Student: What is the target here, and where does the binder sit? These are the sequences I have.
Target, TadA: MDSLTSEEAAHLRRAISLAAETARFGNRPFGAVLAGSDGTVLAEGSNTVAATGDLTAHAESVALRRAGAELGLDALRETTMFASGEPCPMCTTAMYQAGVSRVVFGMPLPRAQAAFPPDERAMNLRTRDVLALLPQPVELIGPVLEDEAAAVFPG
Starting binder: SASERIDAKLDRFQSAVNEFVASGGDPALGRKAQRALERALDRGVRRVASDDQVARFKAINRAFRSN

Here is the predicted structure of the unmutated complex.
């Protein structure tokens, strides 16, 4: 397994499991786990856009919101986000502002987009493209466990 | 039991949505229904809800979102 420890792989698999769970409720299948530098899970998030009517309720953003509310904004610094799908620009900039230092993702954006009907509002900005425009470094690892992450999608 | 707790959350969500719809979309009742939705959608529920409970949630939410 390239570049992931056993614990990191477990966190990413947890994010994939959360994706499968939220999909049962009609949401797009995305999950996330936010972990501290010692590997402690600080928060979990799932996409709940369709269920809640909140367009911003992406898995990564939900995880950041929960951790910030429960632990304070300083706790978000130097953390790792494990995301079942490659983060969108909204979530990427939220993680950057929060001080997340590492992002590990499963399924790349083009593969996730191919699972849904074409959307004229779909963004073609990859996580790496957004991070390249920002002055502070964020380590980006992915795709990893790509086929496991993709298995929760239709087709 | 976990199943009884999920049913109770769905009952509260249904009741809140019924009240909201009956009011013709009163915003305060809409906020109450949204809070009940979030409790019925929590991680514990999503992990263990039966297919019938998921279908019930979707039906209540369809009524909520269409108002």
């Amino acid at each position: 397994m390239d570049s992931l420890t056993s614990e990191e792989a477990a966190h990413l698999r947890r994010a994939i499991s959360l994706a499968a769970e939220t999909a049962r409720f009609g949401n797009r299948p995305f999950g996330a786990v936010l972990a501290g530098s010692d590997g402690t899970v600080l928060a979990e998030g799932s996409n709940t856009v369709a269920a809640t009517g909140d367009l911003t309720a992406h898995a990564e953003s939900v995880a950041l919101r929960r951790a910030g509310a429960e632990l304070g904004l300083d706790a978000l610094r130097e953390t790792t986000m494990f995301a079942s799908g490659e983060p969108c620009p909204m979530c990427t900039t939220a993680m950057y502002q929060a001080g997340v230092s590492r992002v590990v993702f499963g399924m790349p954006l083009p593969r996730a987009q191919a699972a849904f009907p074409p959307d004229e509002r779909a963004m073609n900005l990859r996580t790496r493209d957004v991070l390249a425009l920002l002055p502070q470094p964020v380590e980006l690892i992915g795709p990893v466990l790509e086929d496991e992450a993709a298995a929760v999608f239709p087709g | 039991s976990a199943s009884e707790r999920i049913d109770a959350k769905l009952d509260r969500f249904q009741s809140a949505v019924n009240e909201f719809v009956a009011s013709g979309g009163d915003p305060a009742l809409g906020r109450k229904a949204q809070r009940a939705l979030e409790r019925a959608l929590d991680r514990g529920v999503r992990r263990v809800a039966s297919d019938d409970q998921v279908a019930r949630f979707k039906a209540i939410n369809r009524a909520f979102r269409s108002n």

Tutor: The target is the tRNA(Arg) A34 adenosine deaminase TadA from Actinomycetes, an enzyme that converts an adenosine in the tRNA anticodon to inosine. The site centres on the target's F25, a greasy aromatic ring. Around it lie charged residues (R14, E21, R24, E44, R66) and a small-residue stretch, A50 to T52. The binder is a 67-residue minibinder that meets this site mostly with its helices 2 and 3. Structures and outcomes alike are computed, so real experiments could disagree with them. Each substitution is tried on the current lead and kept only if it ranks better.

Student: Round one starts from that design: R43->F and R46->L in helix 2, with S50->W in the loop after it. What did the old residues do?

Tutor: The binder's R43 forms a salt bridge with the target's E44, though it also sits near R14, a like charge. R46 packs on F25, hydrogen-bonds S46 and, through its backbone, R24. S50 only grazes R24. The triple change ranks far worse, so the lead stays. The model no longer places the binder with confidence, so there are no new contacts to read. One plausible reason is the loss of two positive charges near acidic E44 and E21, but the three changes can't be separated.

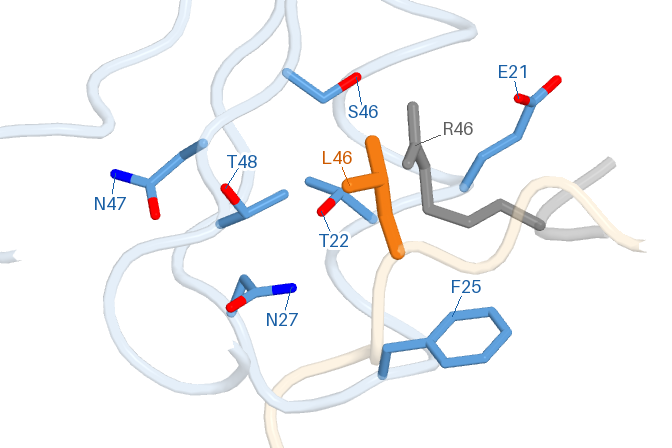
R46->L laid onto the earlier design's pose, with the old side chain gray, the new one orange and target residues including E21, F25 and S46 blue. Each close-up shows one of several predicted models, with close polar atoms joined by dashes; the discussion ignores those that don't recur across predictions.

Student: Now R43->N alone, giving up that salt bridge with E44?

Tutor: Yes, and it also removes the like charge beside R14. The predicted effect is neutral: it ranks about the same, and the lead is unchanged. N43 hydrogen-bonds E44, while the binder's R47 now sits close to R14. Probably a weaker attraction and a shifted repulsion roughly cancel out.

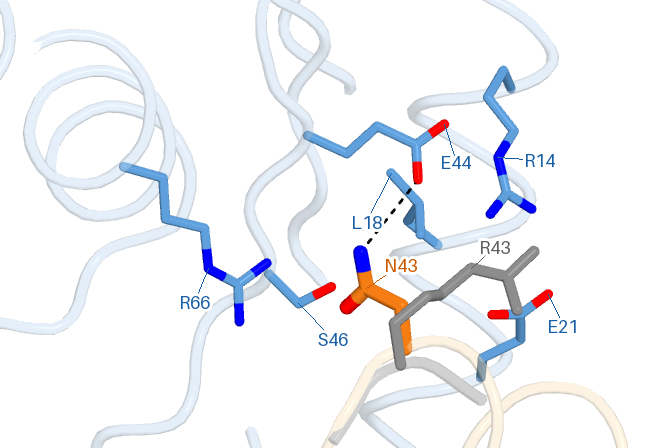
R43->N, drawn with target residues R14, E44 and R66 among others.

Student: Next come L41->F and V45->F in helix 2, with R65->Q in helix 3.

Tutor: L41 packs on the target's F25, T48 and A51; V45 makes only slight contact with F25; R65 packs on T52 and hydrogen-bonds its backbone. Computed binding goes down sharply, and the set is dropped. No trustworthy pose comes back. Two bulky rings may be too large for the space, but the glutamine could equally be at fault.

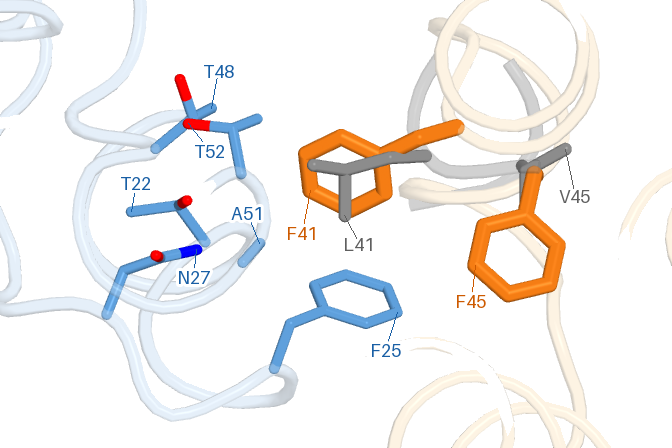
L41->F and V45->F, drawn with target residues F25, T48 and A51 among others.

Student: What about L37->Y in helix 2?

Tutor: L37 packs on the target's T52. With tyrosine there, the design is predicted to bind far more weakly, and the lead holds. The binding pose becomes uncertain. As this is a single substitution, the drop belongs to it; tyrosine's greater size is the likely problem.

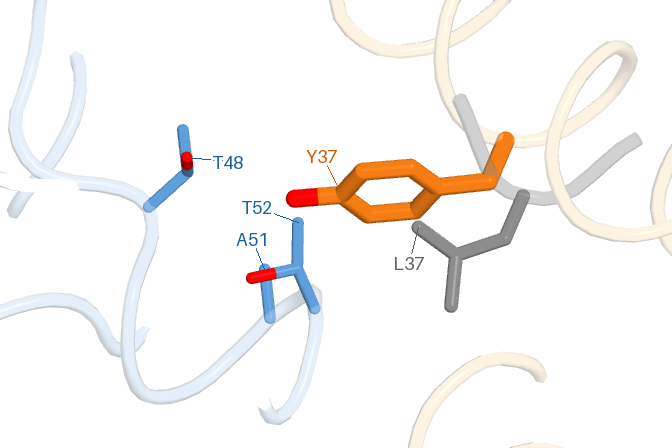
L37->Y, drawn with target residues T48, A51 and T52.

Student: And the same swap one helical turn on, L41->Y?

Tutor: Here the leucine touches F25, T48 and A51. The modelled interface deteriorates badly, so L41 stays. Again the model can't settle on a pose. Tyrosine is both larger and more polar than leucine, and either could hurt beside F25.

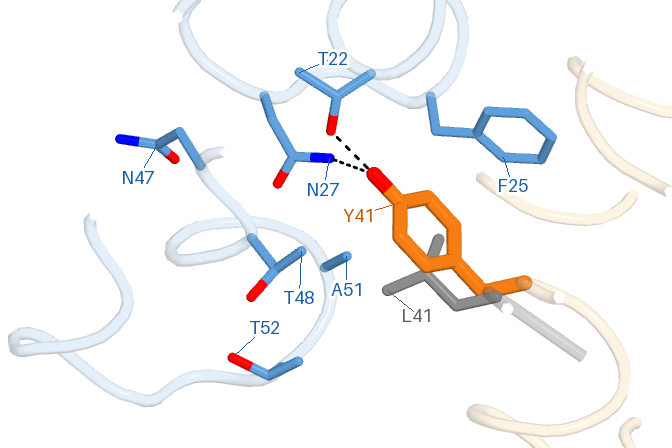
L41->Y, drawn with target residues F25, T48 and A51 among others.

Student: Then L37->G and R47->K in helix 2, plus D51->T at helix 3?

Tutor: L37 packs on T52, R47 lies at the fringe near E21 and R24, and D51 forms a salt bridge with R24. This trio ranks worse and isn't kept. Its pose is too unsure to show contacts. Threonine has no charge to pair with R24 and glycine has no side chain to pack, so either loss might contribute.

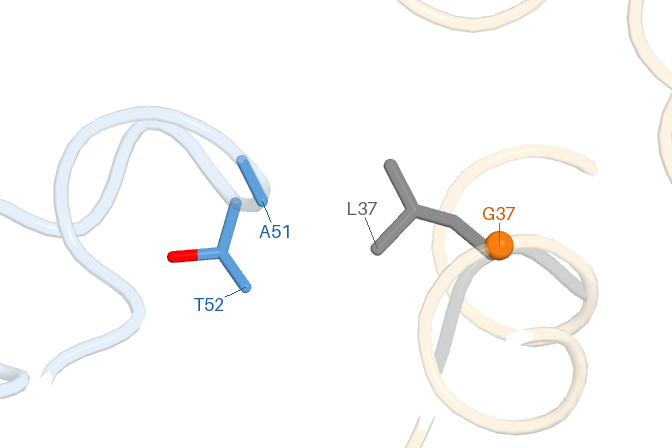
L37->G laid onto the earlier design's pose, with target residues A51 and T52.

Student: L41->Q puts a polar side chain where leucine meets F25, T48 and A51. How does that fare?

Tutor: The predicted effect is negative, and the starting design still leads. No dependable placement emerges. Glutamine is polar, which probably suits the greasy face of F25 less well than leucine does.

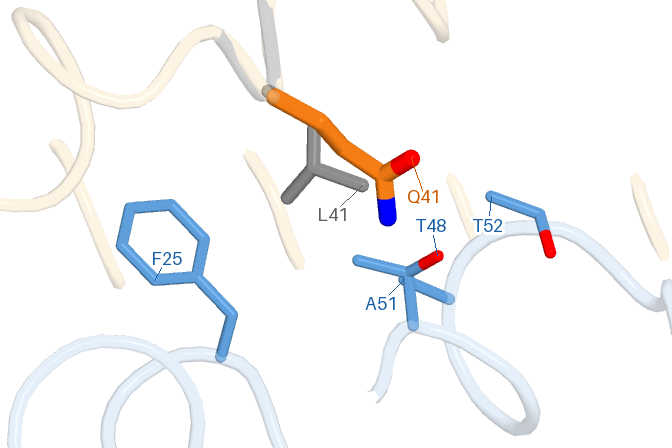
L41->Q laid onto the earlier design's pose, with target residues F25, T48, A51 and T52.

Student: Now S15->A in helix 1, L37->Q in helix 2 and D52->E in helix 3.

Tutor: Only L37 has a steady contact to lose, its packing on T52; S15 and D52 have none. Computed binding falls heavily, and the lead stays put. The pose is lost too. Swapping a greasy side chain for a polar one at 37 is a reasonable suspect, though the set doesn't prove it.

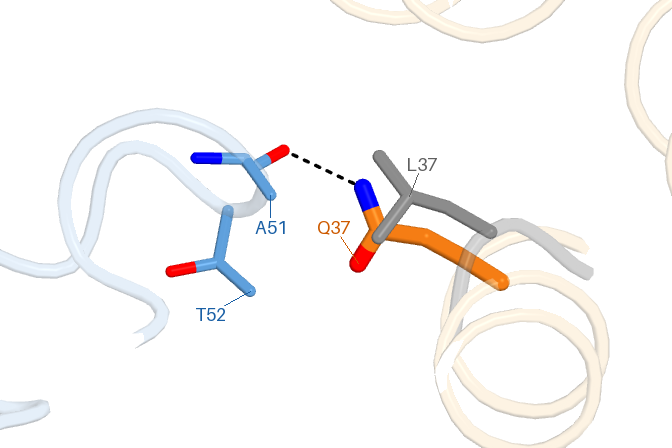
L37->Q, drawn with target residues A51 and T52.

Student: D7->E in helix 1 keeps the charge and adds a little length. Does D7 touch the target?

Tutor: No, it has no steady contact. Even so, the variant ranks worse and is set aside. The predicted pose loses its certainty, and the contacts offer no explanation.

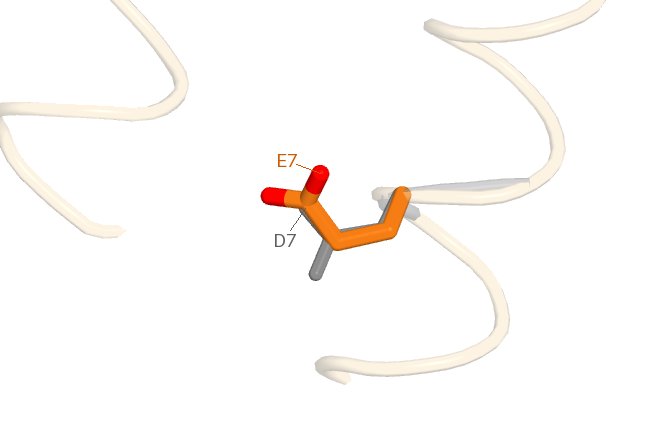
D7->E laid onto the earlier design's pose, with no target residue close enough to be drawn.

Student: Round ten has A49->E in the loop, with D51->W and V54->F in helix 3.

Tutor: All three old residues meet R24: A49 through a backbone hydrogen bond, D51 through a salt bridge, and V54 by packing, which also covers F25. The set is predicted to bind much more weakly, so none of it is carried forward. No reliable pose remains. Tryptophan can't replace D51's negative charge, which may matter, but two other changes came with it.

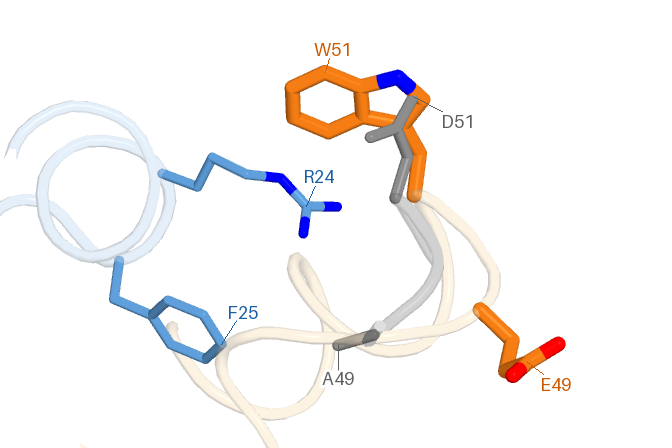
A49->E and D51->W laid onto the earlier design's pose, with target residues R24 and F25.

Student: R65->L is a single swap in helix 3. What was R65 doing?

Tutor: Its side chain hydrogen-bonds the backbone of the target's T52 and packs on that residue. The leucine variant ranks far worse, leaving the lead as it was. The model finds no pose it trusts. Leucine's side chain can't form hydrogen bonds, the likeliest cause.

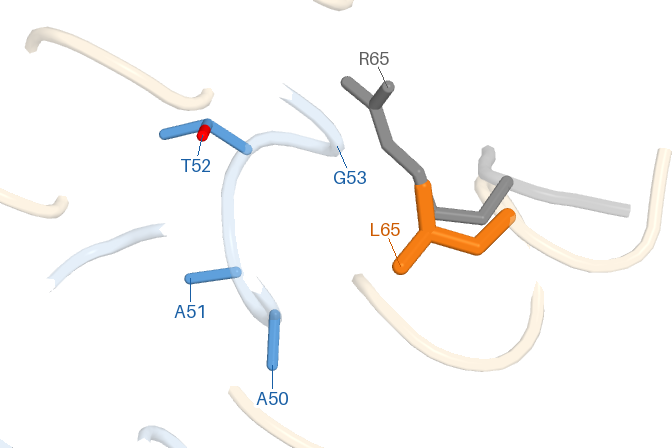
R65->L, drawn with target residues A50, A51, T52 and G53.

Student: V48->K sits in the loop between helices 2 and 3. Does V48 contact the target?

Tutor: Not steadily. The substitution ranks better, so V48->K becomes the current lead. K48 has no steady contact either. Elsewhere, L37 now also packs on A51 and V45 packs on F25, while L41 lets go of A51. These small shifts don't clearly explain the gain.

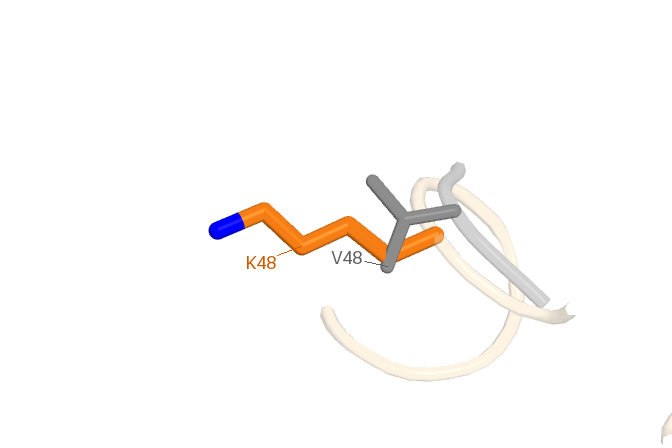
V48->K, with no target residue close enough to be drawn.

Student: With K48 in place, L41->Q is tried again. What does L41 touch now?

Tutor: F25 and T48. The modelled interface deteriorates once more, and L41 is retained. This time the pose is readable: Q41 packs on F25 and A51 and hydrogen-bonds N27, and E38 packs on T52. But L37 loses T52, F57 loses A51, and N61 loses its hydrogen bond to A51's backbone. The polar side chain finds a partner, yet apparently at the expense of its neighbours.

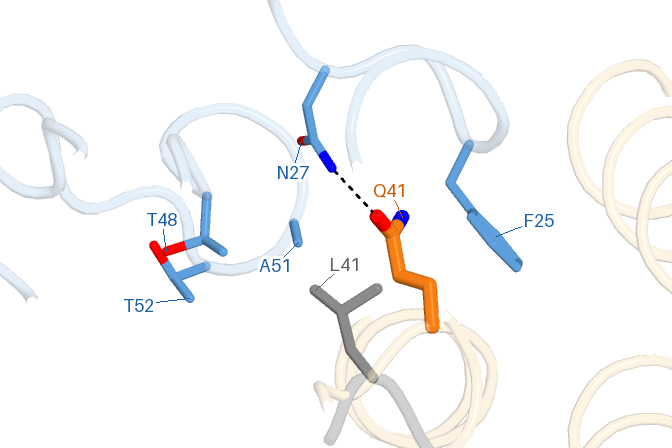
L41->Q on the K48 design, drawn with target residues F25, N27, T48, A51 and T52.

Student: R46->E reverses a charge in helix 2. What does R46 do in this lead?

Tutor: It packs on F25. The glutamate version ranks worse, so the arginine stays. E46 still packs on F25, so the listed contacts don't account for the drop.

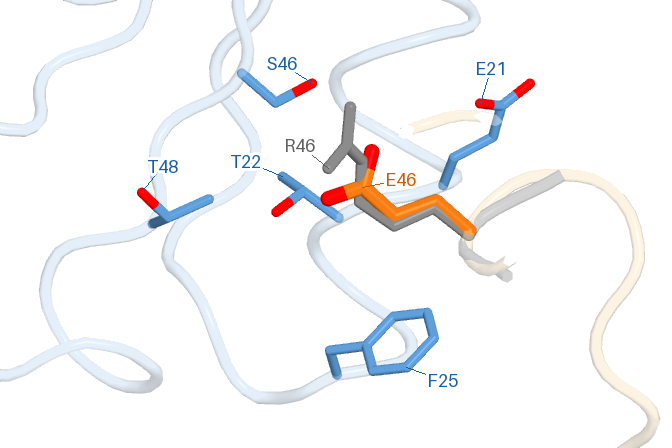
R46->E, drawn with target residues E21, F25 and S46 among others.

Student: Next, R47->H in helix 2, with F57->Q and R65->F in helix 3.

Tutor: R47 lightly brushes E21, F57 packs on F25 and A51, and R65 hydrogen-bonds T52's backbone. Computed binding drops steeply, and the trio is rejected. The pose can't be relied on. Phenylalanine's side chain can't supply R65's hydrogen bond, which may be part of it, but the blame is shared among three changes.

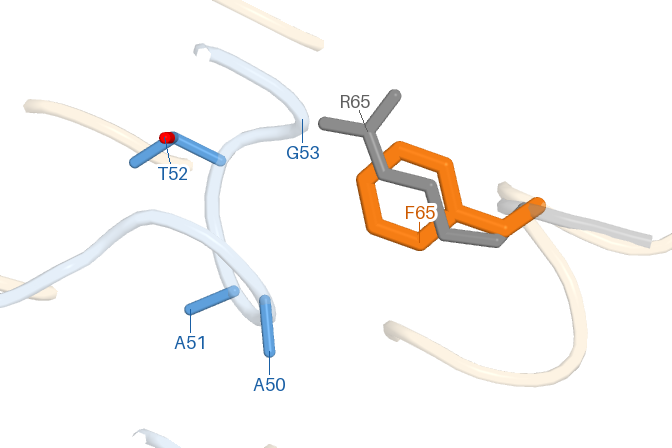
R65->F laid onto the earlier design's pose, with target residues A50, A51, T52 and G53.

Student: R47->E on its own: it trades that light touch on E21 for a negative charge?

Tutor: Yes, and the predicted effect is close to nil. It ranks about the same, so R47 remains. E47 forms a salt bridge with the target's R14 but lies near E21, a like charge. The attraction and the repulsion probably offset each other.

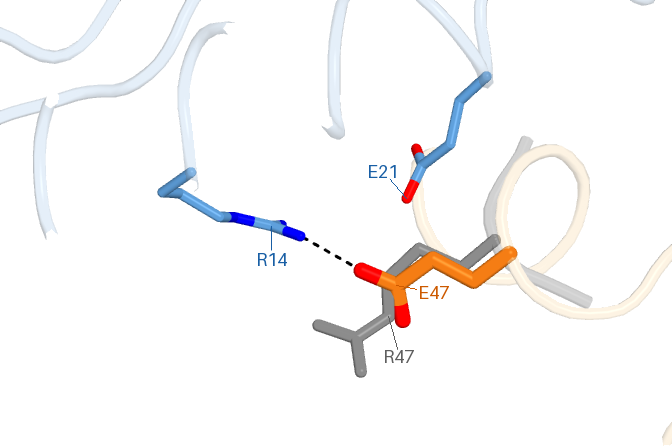
R47->E, drawn with target residues R14 and E21.

Student: Now L37->F in helix 2, A49->S in the loop and N61->L in helix 3.

Tutor: L37 packs on A51 and T52, A49's backbone hydrogen-bonds R24, and N61's side chain hydrogen-bonds A51's backbone. Together the changes rank far worse, and the lead survives. Confidence in the pose disappears. Leucine at 61 can't make that side-chain hydrogen bond, a possible factor among three.

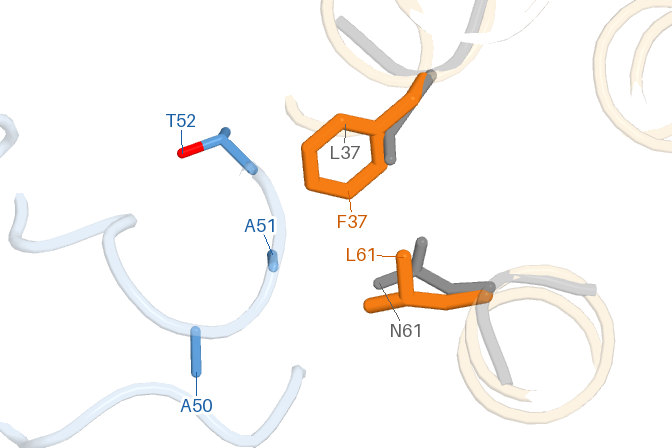
L37->F and N61->L laid onto the earlier design's pose, with target residues A50, A51 and T52.

Student: And L37->V, D51->S and N61->R?

Tutor: At stake are L37's packing on A51 and T52, D51's salt bridge with R24, and N61's hydrogen bond to A51's backbone. The trio is predicted to bind far more weakly and goes no further. Its pose is unresolved. Serine carries no charge to pair with R24, which could contribute, but no single change can be blamed.

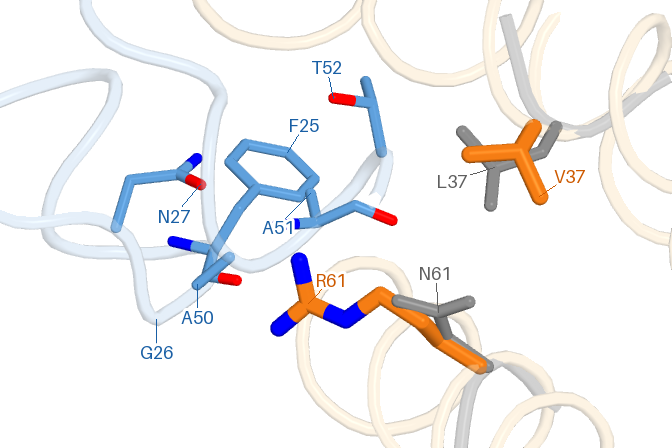
L37->V and N61->R laid onto the earlier design's pose, with target residues F25, N27, A51 and T52 among others.

Student: Then R5->E in helix 1, V45->I in helix 2 and N61->Q in helix 3.

Tutor: R5 has no steady contact, V45 packs on F25, and N61 hydrogen-bonds A51's backbone. The set ranks far better and becomes the current lead. I45 now packs on E21, T22, F25 and S46, and Q61 keeps the hydrogen bond. D42 gains a salt bridge with R66, K48 packs on E21, and L41 regains A51. In return, L37 and F57 lose A51, and R46 loses F25. Isoleucine's slightly larger greasy side chain may help, but the three changes aren't separated.

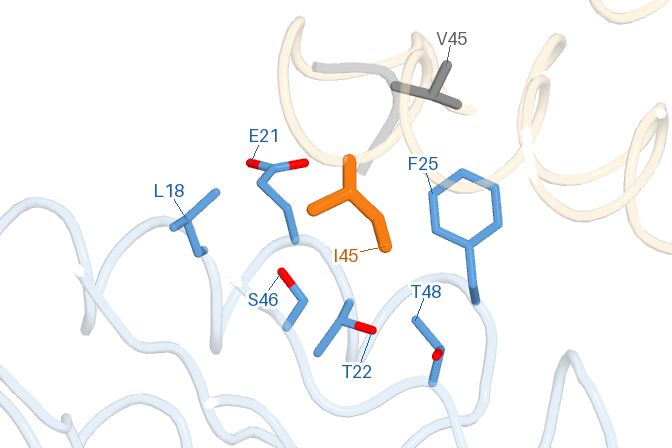
V45->I, with the old binder laid onto the new pose and target residues E21, T22, F25 and S46 among those drawn.

Student: So which design is best overall?

Tutor: This one, carrying R5->E, V45->I, V48->K and N61->Q. It ranks far better than the start, and its predicted interface is confident.
Final binder: SASEEIDAKLDRFQSAVNEFVASGGDPALGRKAQRALERALDRGIRRKASDDQVARFKAIQRAFRSN

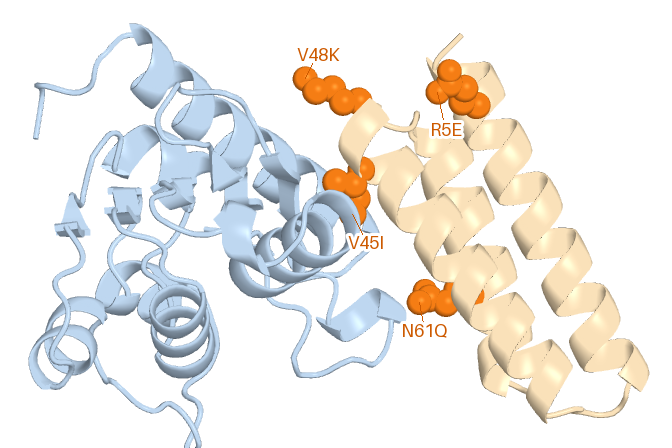
The whole final complex, target pale blue and binder pale orange, with the side chains that differ from the start as orange spheres.

Student: What does this target want from a binder?

Tutor: The predictions favor a greasy patch over F25, framed by polar anchors. Leucine is preferred at 41: tyrosine and glutamine each rank worse alone. Leucine also suits 37, where tyrosine alone is far worse and every other replacement fails in company. Isoleucine at 45 belongs to the best design, though its own share is unproven.

Among the anchors, R65 matters most clearly, since leucine alone there is far worse; its side chain reaches the backbone of the T52 stretch. At 61, asparagine or glutamine can hydrogen-bond A51's backbone, whereas leucine and arginine appear only in losing sets. An aspartate at 51 pairs with R24, and every set that removes it loses. Q34 and K58 also hydrogen-bond the target's backbone, but they are never tested.

The rim is more forgiving: R43->N and R47->E change little. Still, R46->E ranks worse, so not every charge can be flipped freely. Lysine at 48 helps, for reasons the contacts don't settle.

What to avoid, then, is tyrosine or a polar side chain in the leucine positions, and a greasy one at 65. And be wary of residues that touch nothing: D7->E ranks worse without any contact to explain it.